A histidine on a helix of the target, a DNA-binding response regulator from Comamonadaceae, marks the site considered here. Hydrophobic helical residues lie around it, and neighboring loops contribute a tyrosine and threonines. All structures and outcomes below are computed from models of the complex, and none is measured.

Target sequence: MTIRVFLVEDTHHLQNAIRDLLQSLGDFAVVSTARTEAEANLWLLDNPGGWDLAVIDLILEQGTGMGVIAKCRRSNDGGRVMIFSDYATPGIRRHCLGLGAHVTIAKTDVNVFMDYCAALAPAN

Starting nanobody (VHH): QLQLVESGGGLVQAGGSMRLSCAASRNVDIVLMGWHRQAPGKQRELVAKIFDGYYYYADSVKGRFTISRDNTKNTVYLQMNSLKVEDTAVYYCAAIPEGGDHEYWGQGTQVTVSS

Computed backbone of the complex, before any changes:
């Protein structure tokens, strides 16, 4: 079973790095990317149920990742919403949880990101 | 409803300094506040954000601009030093209140840097 990932990140190099990390786990495919809040929300509207995990950066050049969380929940209520940000402070974690995110992970905590993702894949 | 009022903009010589203020509605807890700017004919760009004791600055302003917050006045400031002509723009305050999922915006304040 392949977990379909929607990735919201405005830096191309980070998109590629995250794709590489997910590919190393073996059961993940990045099915789309977005660089702005508006692009993300349009894709989510156009692709209901088309993703299993959303990986969202909070700090975007255009818009914010916070504005994407609720749209993720409307797009697929069974999907998992991860905030992956340099600025995963306690206040931000609490706020994003209240908006409907399932987890907030600091970009400096790559091992935590990998462990969380690996736990989503079926045991096999 | 969150309202934001910017002040402090104007005309300044290159190399000069200016301080912008943004007052948010009283009795509204703010999770994240920041400054954006839009030069004529360009897209609005993020300048600085302050949240939870952490700071973000765009590369173009690092070392010259300082964002700060006075929680007792629910006000954020942008101290702009060593101003350059390319800093000319309308500067907008933006904030996300507790429980909110989108940014609220001020009306903007013009900053003009002359050579």
């Amino acid at each position: 079973m392949t977990i379909r990932v929607f990735l919201v990140e405005d830096t191309h190099h980070l998109q590629n790095a995250i794709r590489d990390l997910l590919q190393s786990l073996g059961d993940f495919a990045v099915v789309s990317t977005a660089r702005t809040e508006a692009e993300a929300n349009l894709w989510l509207l156009d692709n209901p149920g088309g993703w299993d995990l959303a990986v969202i950066d909070l700090i975007l050049e255009q818009g914010t990742g916070m504005g994407v969380i609720a749209k993720c929940r409307r797009s697929n209520d069974g999907g998992r919403v991860m905030i992956f940000s340099d600025y995963a402070t306690p206040g931000i974690r609490r706020h994003c949880l209240g908006l409907g995110a399932h987890v907030t992970i600091a970009k400096t905590d790559v091992n935590v990101f990998m462990d969380y993702c690996a736990a989503l894949a079926p045991a096999n | 409803q969150l309202q934001l009022v910017e002040s402090g903009g104007g005309l300044v010589q290159a190399g000069g300094s200016m301080r912008l203020s943004c007052a948010a509605s009283r009795n509204v807890d703010i999770v994240l506040m920041g400054w954006h700017r839009q030069a004529p004919g360009k897209q609005r760009e993020l300048v600085a954000k302050i949240f939870d004791g952490y700071y973000y600055y765009a590369d173009s302003v690092k070392g010259r601009f300082t964002i700060s917050r006075d929680n007792t006045k629910n006000t954020v400031y942008l101290q702009m030093n060593s101003l350059k002509v390319e800093d000319t723009a309308v500067y907008y305050c933006a904030a996300i209140p507790e429980g909110g999922d989108h940014e609220y915006w001020g009306q903007g304040t013009q900053v003009t840097v002359s050579s």

Numbering is sequential along each chain rather than by an antibody scheme. In the starting complex, the histidine, target H95, meets binder V31 in CDR1 and the backbone of G100 in CDR3. CDR2 covers target Y87, T89, G91 and I92, while CDR3 also reaches target T64, M66, G67 and L99. Each design is built on and compared with the reference, the best sequence up to that point.

Design 1, the CDR2 variant Y56E, is predicted to engage the target less strongly than the reference. Binder Y56 rests against target Y87, whereas the glutamate variant cannot be placed reliably. A charged carboxylate is probably a poor substitute for a ring beside another aromatic residue.

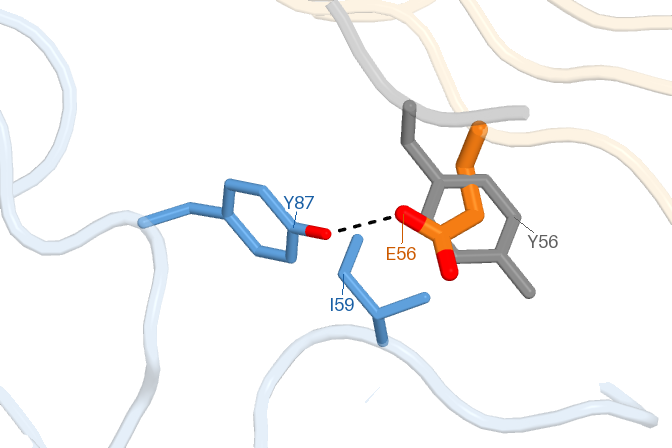
Y56E near target I59 and Y87, with the old side chain in gray, the new one in orange and target residues in blue. Only one of the repeated predictions is pictured each time, with dashes for its possible hydrogen bonds; some don't hold up in repeat predictions, and the text doesn't count them.

In design 2, the modeled interface after F51Y and G100A is less stable. Binder F51 lies against target Y87 and I92, and the binder's G100 backbone hydrogen-bonds to target H95. The variant has no well-defined binding mode. A hydroxyl in hydrophobic surroundings or the loss of glycine flexibility could be responsible, but the two are not separated.

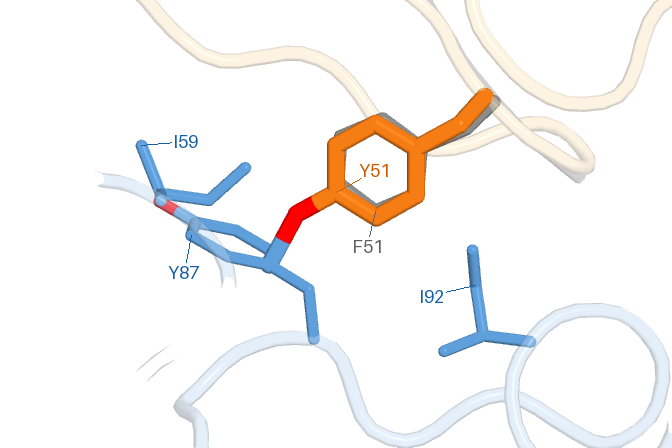
F51Y with target I59, Y87 and I92.

Design 3, Y56N, is predicted to bind more loosely than the reference. The ring that met target Y87 is again removed, and placement is again uncertain. Because asparagine is neutral, lost aromatic packing is a likelier common explanation than charge alone.

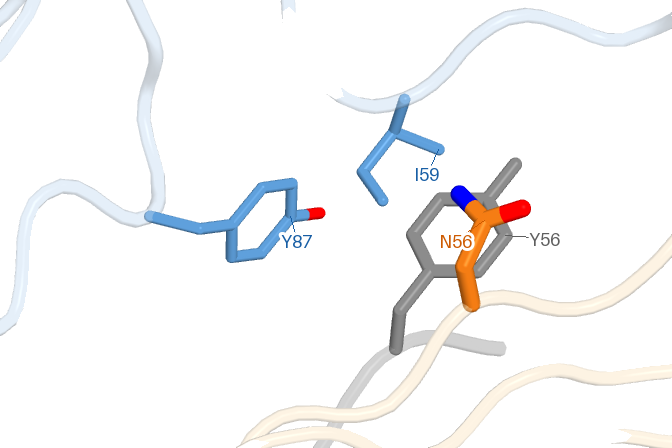
Y56N with target I59 and Y87.

Design 4, combining V31I and F51L, is computed to be affinity-enhancing and becomes the reference. Binder I31 keeps the contact with target H95 and, being a carbon larger, also reaches M66. Binder L51 retains target I92 but exchanges Y87 for L58. Next door, binder D52 trades packing against target T89 for G91 and I92, and gains a hydrogen bond to the I92 backbone. Aliphatic side chains of this size may fit the hydrophobic surface better, although neither mutation can be credited alone.

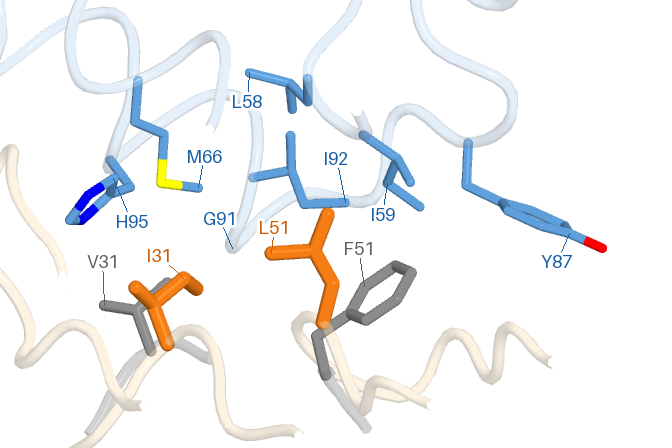
V31I and F51L with target L58, I59, M66, Y87, G91, I92 and H95.

With L51I, design 5 is expected to bind more tightly, and the mutation is carried forward. Where leucine touched target L58 and I92, isoleucine touches I59, Y87 and I92. Binder I31 and L32 gain contact with target I92 and M66, respectively, though binder D52 loses its bond to the I92 backbone. Since the two residues are isomers, the benefit probably comes from shape, with the branch now closer to the main chain.

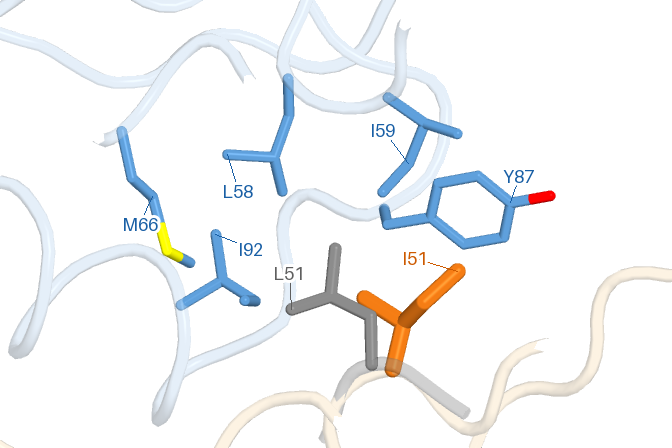
L51I with target L58, I59, M66, Y87 and I92.

For design 6, I31M with D101I, the predicted consequence for complex formation is a large loss. Binder I31 sits among target M66, G91, I92 and H95. In CDR3, D101 shares a main-chain hydrogen bond with target G67 and leans on L99. The variant yields no dependable arrangement, so the effect of a more flexible methionine cannot be distinguished from that of losing aspartate.

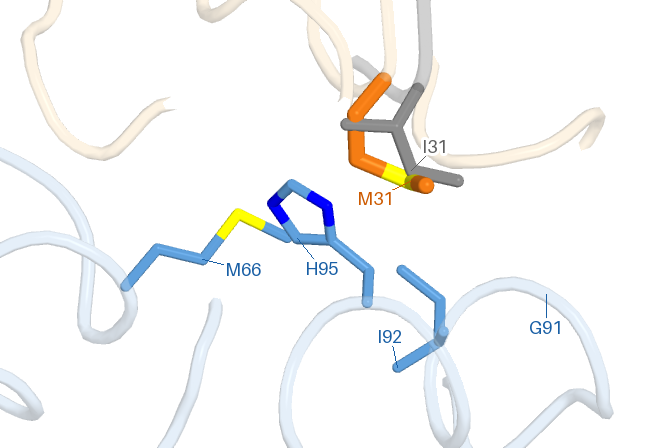
I31M with target M66, G91, I92 and H95.

Design 7, the D52T variant, engages the target far less strongly in the prediction. Binder D52 hydrogen-bonds to target T89 and the G91 backbone at the start of a helix, where exposed amides generally welcome a carboxylate. Shorter, neutral threonine probably cannot reproduce this, and its contacts remain unresolved.

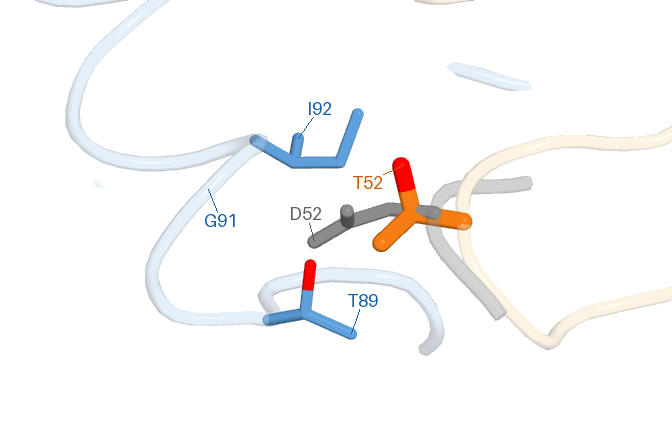
D52T with target T89, G91 and I92.

After E98D in design 8, the modeled interface is about as stable as before. In CDR3, E98 only grazes target H95, whereas aspartate hydrogen-bonds to it. Such a bond may gain little over hydration by water. The reference keeps E98.

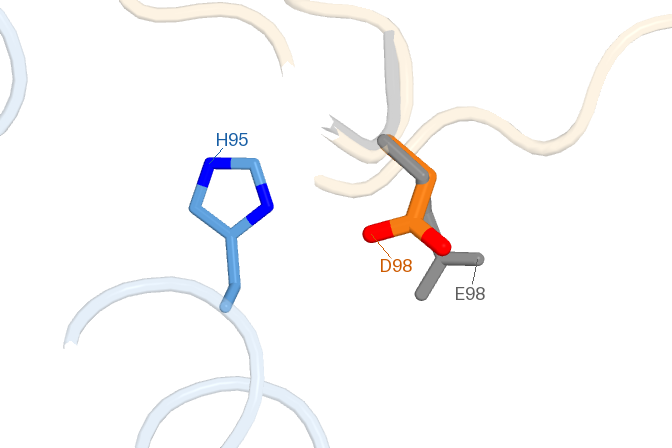
E98D with target H95.

Design 9, D52H with G100Y, is predicted to be far looser than the reference. It removes the carboxylate facing target T89 and G91, along with the glycine whose backbone bonds to target H95. No clear binding mode emerges. Either ring might crowd a close polar contact.

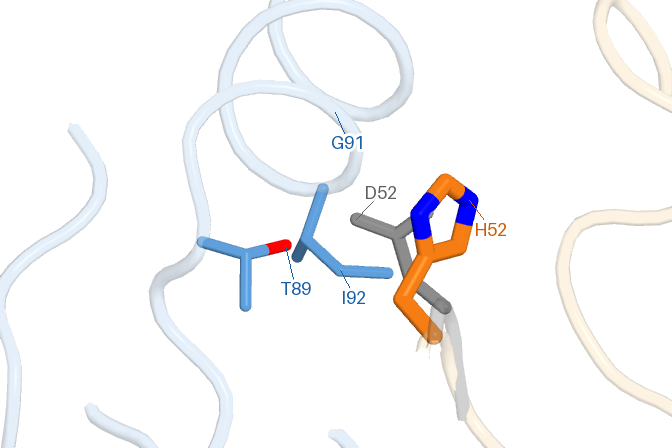
D52H with target T89, G91 and I92.

Design 10, Y54K, is predicted to enhance affinity and becomes the reference. Lysine at this CDR2 position lies against target Y87 and T89, as tyrosine did, presumably through its methylene chain. The differences arise elsewhere. Binder D52 regains packing with target T89 and its bond to the I92 backbone, and binder Y56 regains target Y87, while binder I31 and L32 lose target M66. The slimmer side chain may let CDR2 seat more closely.

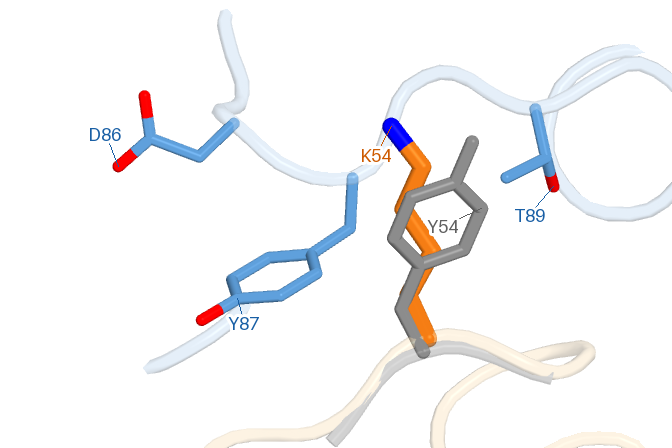
Y54K with target D86, Y87 and T89.

With P97N, design 11 is expected to bind much less tightly. Binder P97 has only marginal contact with target H95, and the variant's orientation is uncertain. Direct contacts do not explain the loss, but proline's constrained backbone may help shape CDR3.

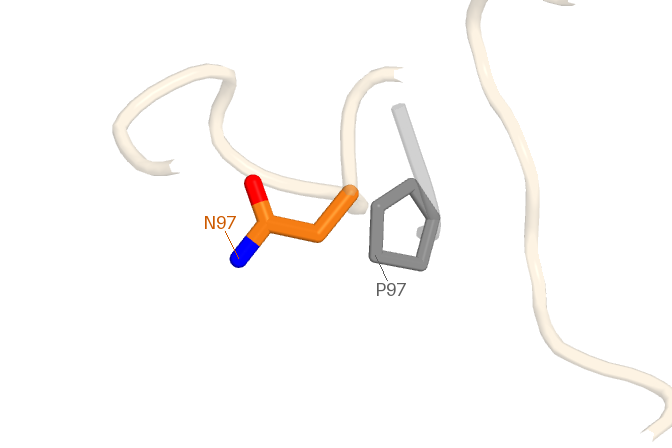
P97N, with the variant laid onto the earlier design's pose.

For design 12, K49N with G53D, the computed effect on complex formation is about neutral, and neither mutation is retained. In CDR2, K49 skims target I59 and T64, and asparagine skims only I59. Binder G53 has no consistent partner, while aspartate just reaches target T89. Both positions seem peripheral. The model also tolerates losing binder D52's contacts with target I92 and the backbone bond from binder L46 to target E61.

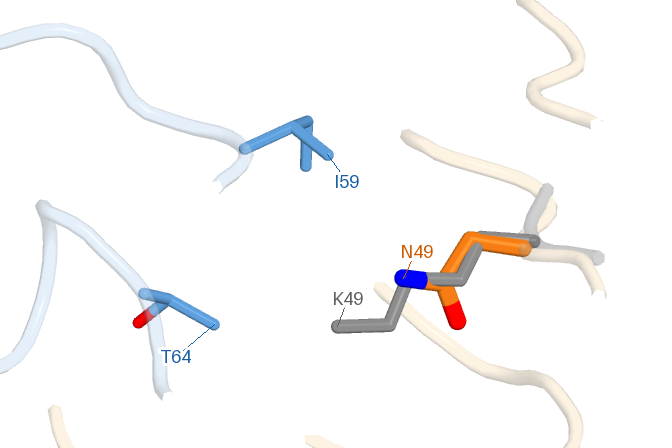
K49N with target I59 and T64.

Design 13, carrying D52T and D101N, is predicted to engage the target far less strongly. In the reference, binder D52 bonds to target T89 and the backbones of G91 and I92, and binder D101 meets target G67 and L99. The variant cannot be positioned with confidence. D52T alone was already very costly in an earlier background, so little can be inferred about N101.

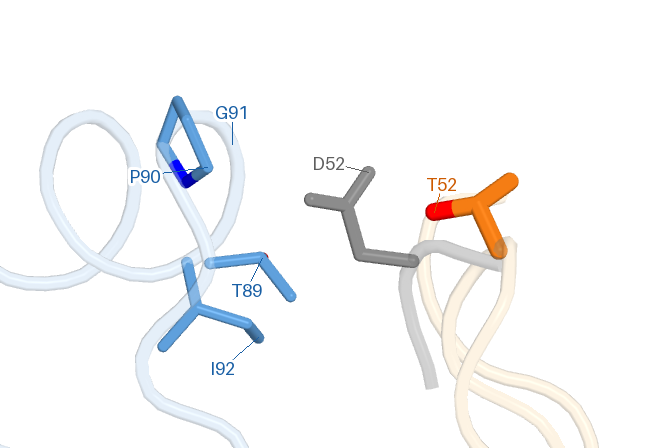
D52T laid onto the earlier design's pose, with target T89, P90, G91 and I92.

In design 14, the modeled interface after D101F is far less stable. Aspartate's main-chain bond to target G67 and its packing with L99 give way to an ill-defined complex. Although a nearby leucine might seem to invite a hydrophobic partner, the ring may obstruct the close approach of the backbones, or the carboxylate may be needed to support the loop.

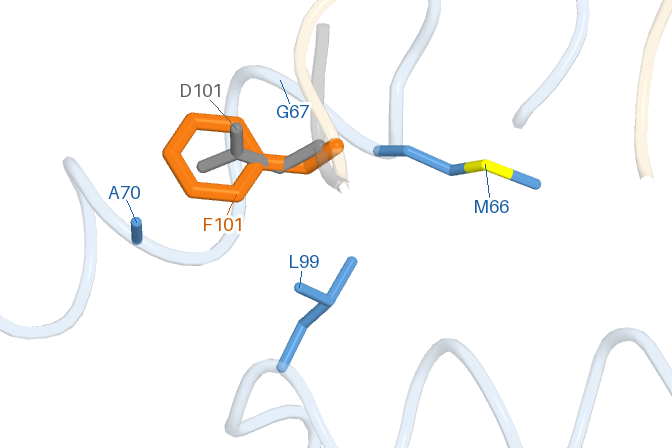
D101F with target M66, G67, A70 and L99.

Design 15, Y55E, is computed to bind far more loosely than the reference. Binder Y55 scarcely contacts target Y87, whereas E55 forms a backbone hydrogen bond to it. Binder K54 gains a bond to the target D86 backbone, but binder D52 loses its bond to that of I92. These exchanges do not account for so large a loss. Tyrosine may instead support the CDR2 conformation.

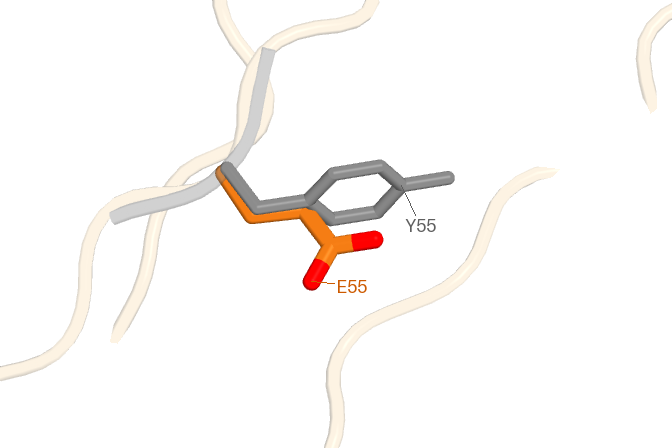
Y55E in the binder.

Design 16, I31T, is predicted to lower affinity sharply. Isoleucine lies against target I92 and H95. Threonine keeps H95 and adds a hydrogen bond to it, but gives up I92. Also lost are binder Y56's packing with target Y87 and binder G99's backbone bond to target H95. The new polar contact apparently does not replace hydrophobic coverage of this helix.

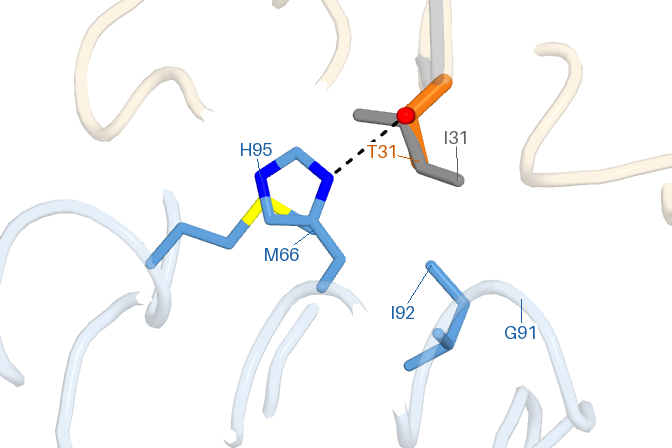
I31T with target M66, G91, I92 and H95.

With P97S, design 17 appears in the model to bind much less tightly. Proline's glancing contact with target H95 is little to lose, yet the variant has no trustworthy placement. That small serine fares like asparagine suggests a need for backbone restraint.

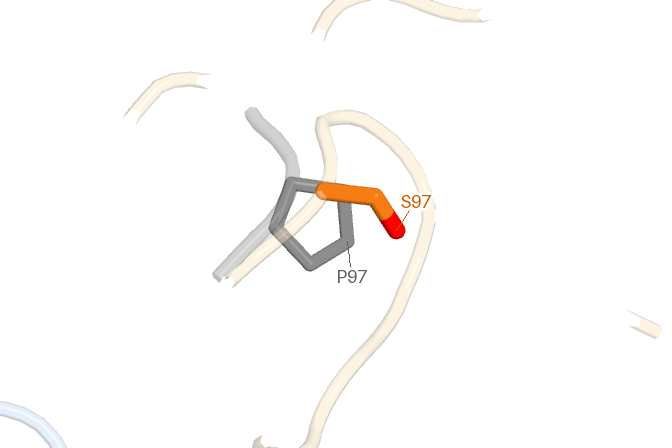
P97S, with the variant laid onto the earlier design's pose.

For design 18, I31L with D101Y, the predicted result is a large loss in complex formation. The original residues contact target I92 and H95, and G67 and L99, respectively, while the new contacts cannot be assigned. Tyrosine resembles the unfavorable phenylalanine at binder position 101, but leucine may also contribute.

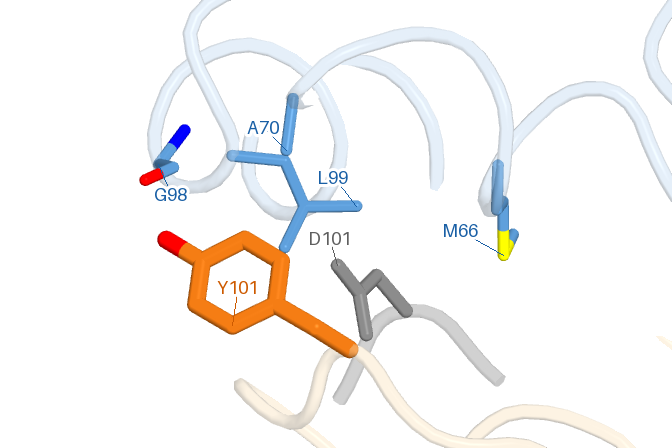
D101Y laid onto the earlier design's pose, with target M66, A70, G98 and L99.

Design 19, the P97W variant, is expected to engage the target far less strongly than the reference. Tryptophan, like proline, only brushes target H95, so contacts offer no explanation. Similar losses with small, polar and bulky replacements point to a conformational role for proline.

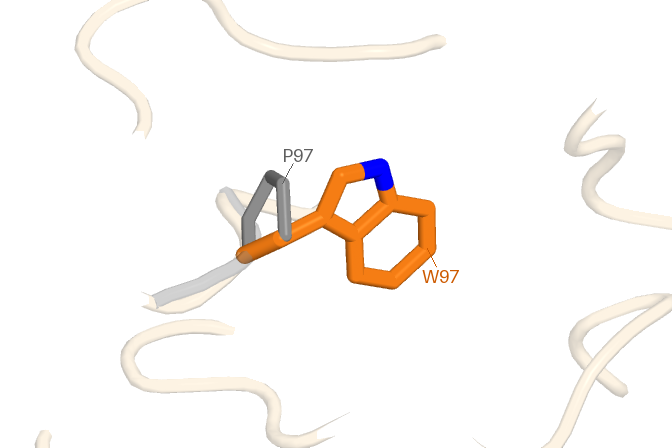
P97W in the binder.

The best sequence overall is design 10, which differs from the start by V31I, F51I and Y54K. Its predicted binding is far better, and its interface is modeled with confidence.

Final nanobody: QLQLVESGGGLVQAGGSMRLSCAASRNVDIILMGWHRQAPGKQRELVAKIIDGKYYYADSVKGRFTISRDNTKNTVYLQMNSLKVEDTAVYYCAAIPEGGDHEYWGQGTQVTVSS

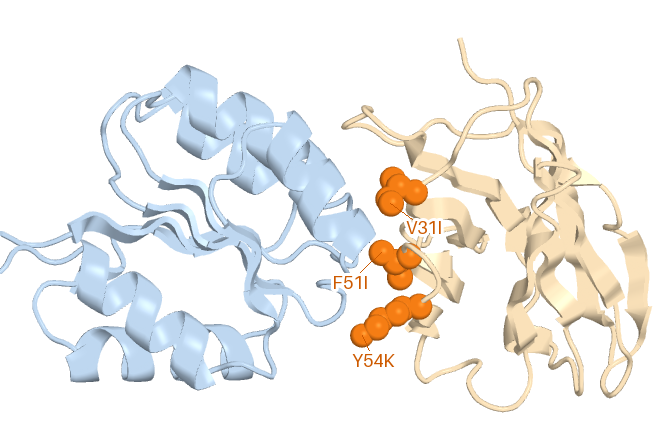
The final complex, with the target in pale blue, the binder in pale orange and side chains that differ from the start as orange spheres.

The predictions favor a binder that combines aliphatic packing around target I92 with polar contacts along the same helix. Isoleucine is preferred at binder position 31, against target I92 and H95, and at position 51, against target I59, Y87 and I92. Binder position 52 favors aspartate, bonding to target T89 and the G91 and I92 backbones. Beside target Y87, lysine is favored at binder position 54 and tyrosine at 56.

In CDR3, the predictions favor keeping P97, the E98–G100 segment that hydrogen-bonds to target H95, and D101 against target G67 and L99, although the glycines are not tested in isolation. Binder I96 and E103 cover target T64, and framework backbone groups meet target E61 and Q62, but these residues are not varied. The models disfavor threonine at binder positions 31 and 52, nonaromatic polar residues at 56, an aromatic ring at 101, and the tested replacements of Y55 and P97, even though these two hardly touch the target. An added hydrogen bond does not by itself signal tighter predicted binding.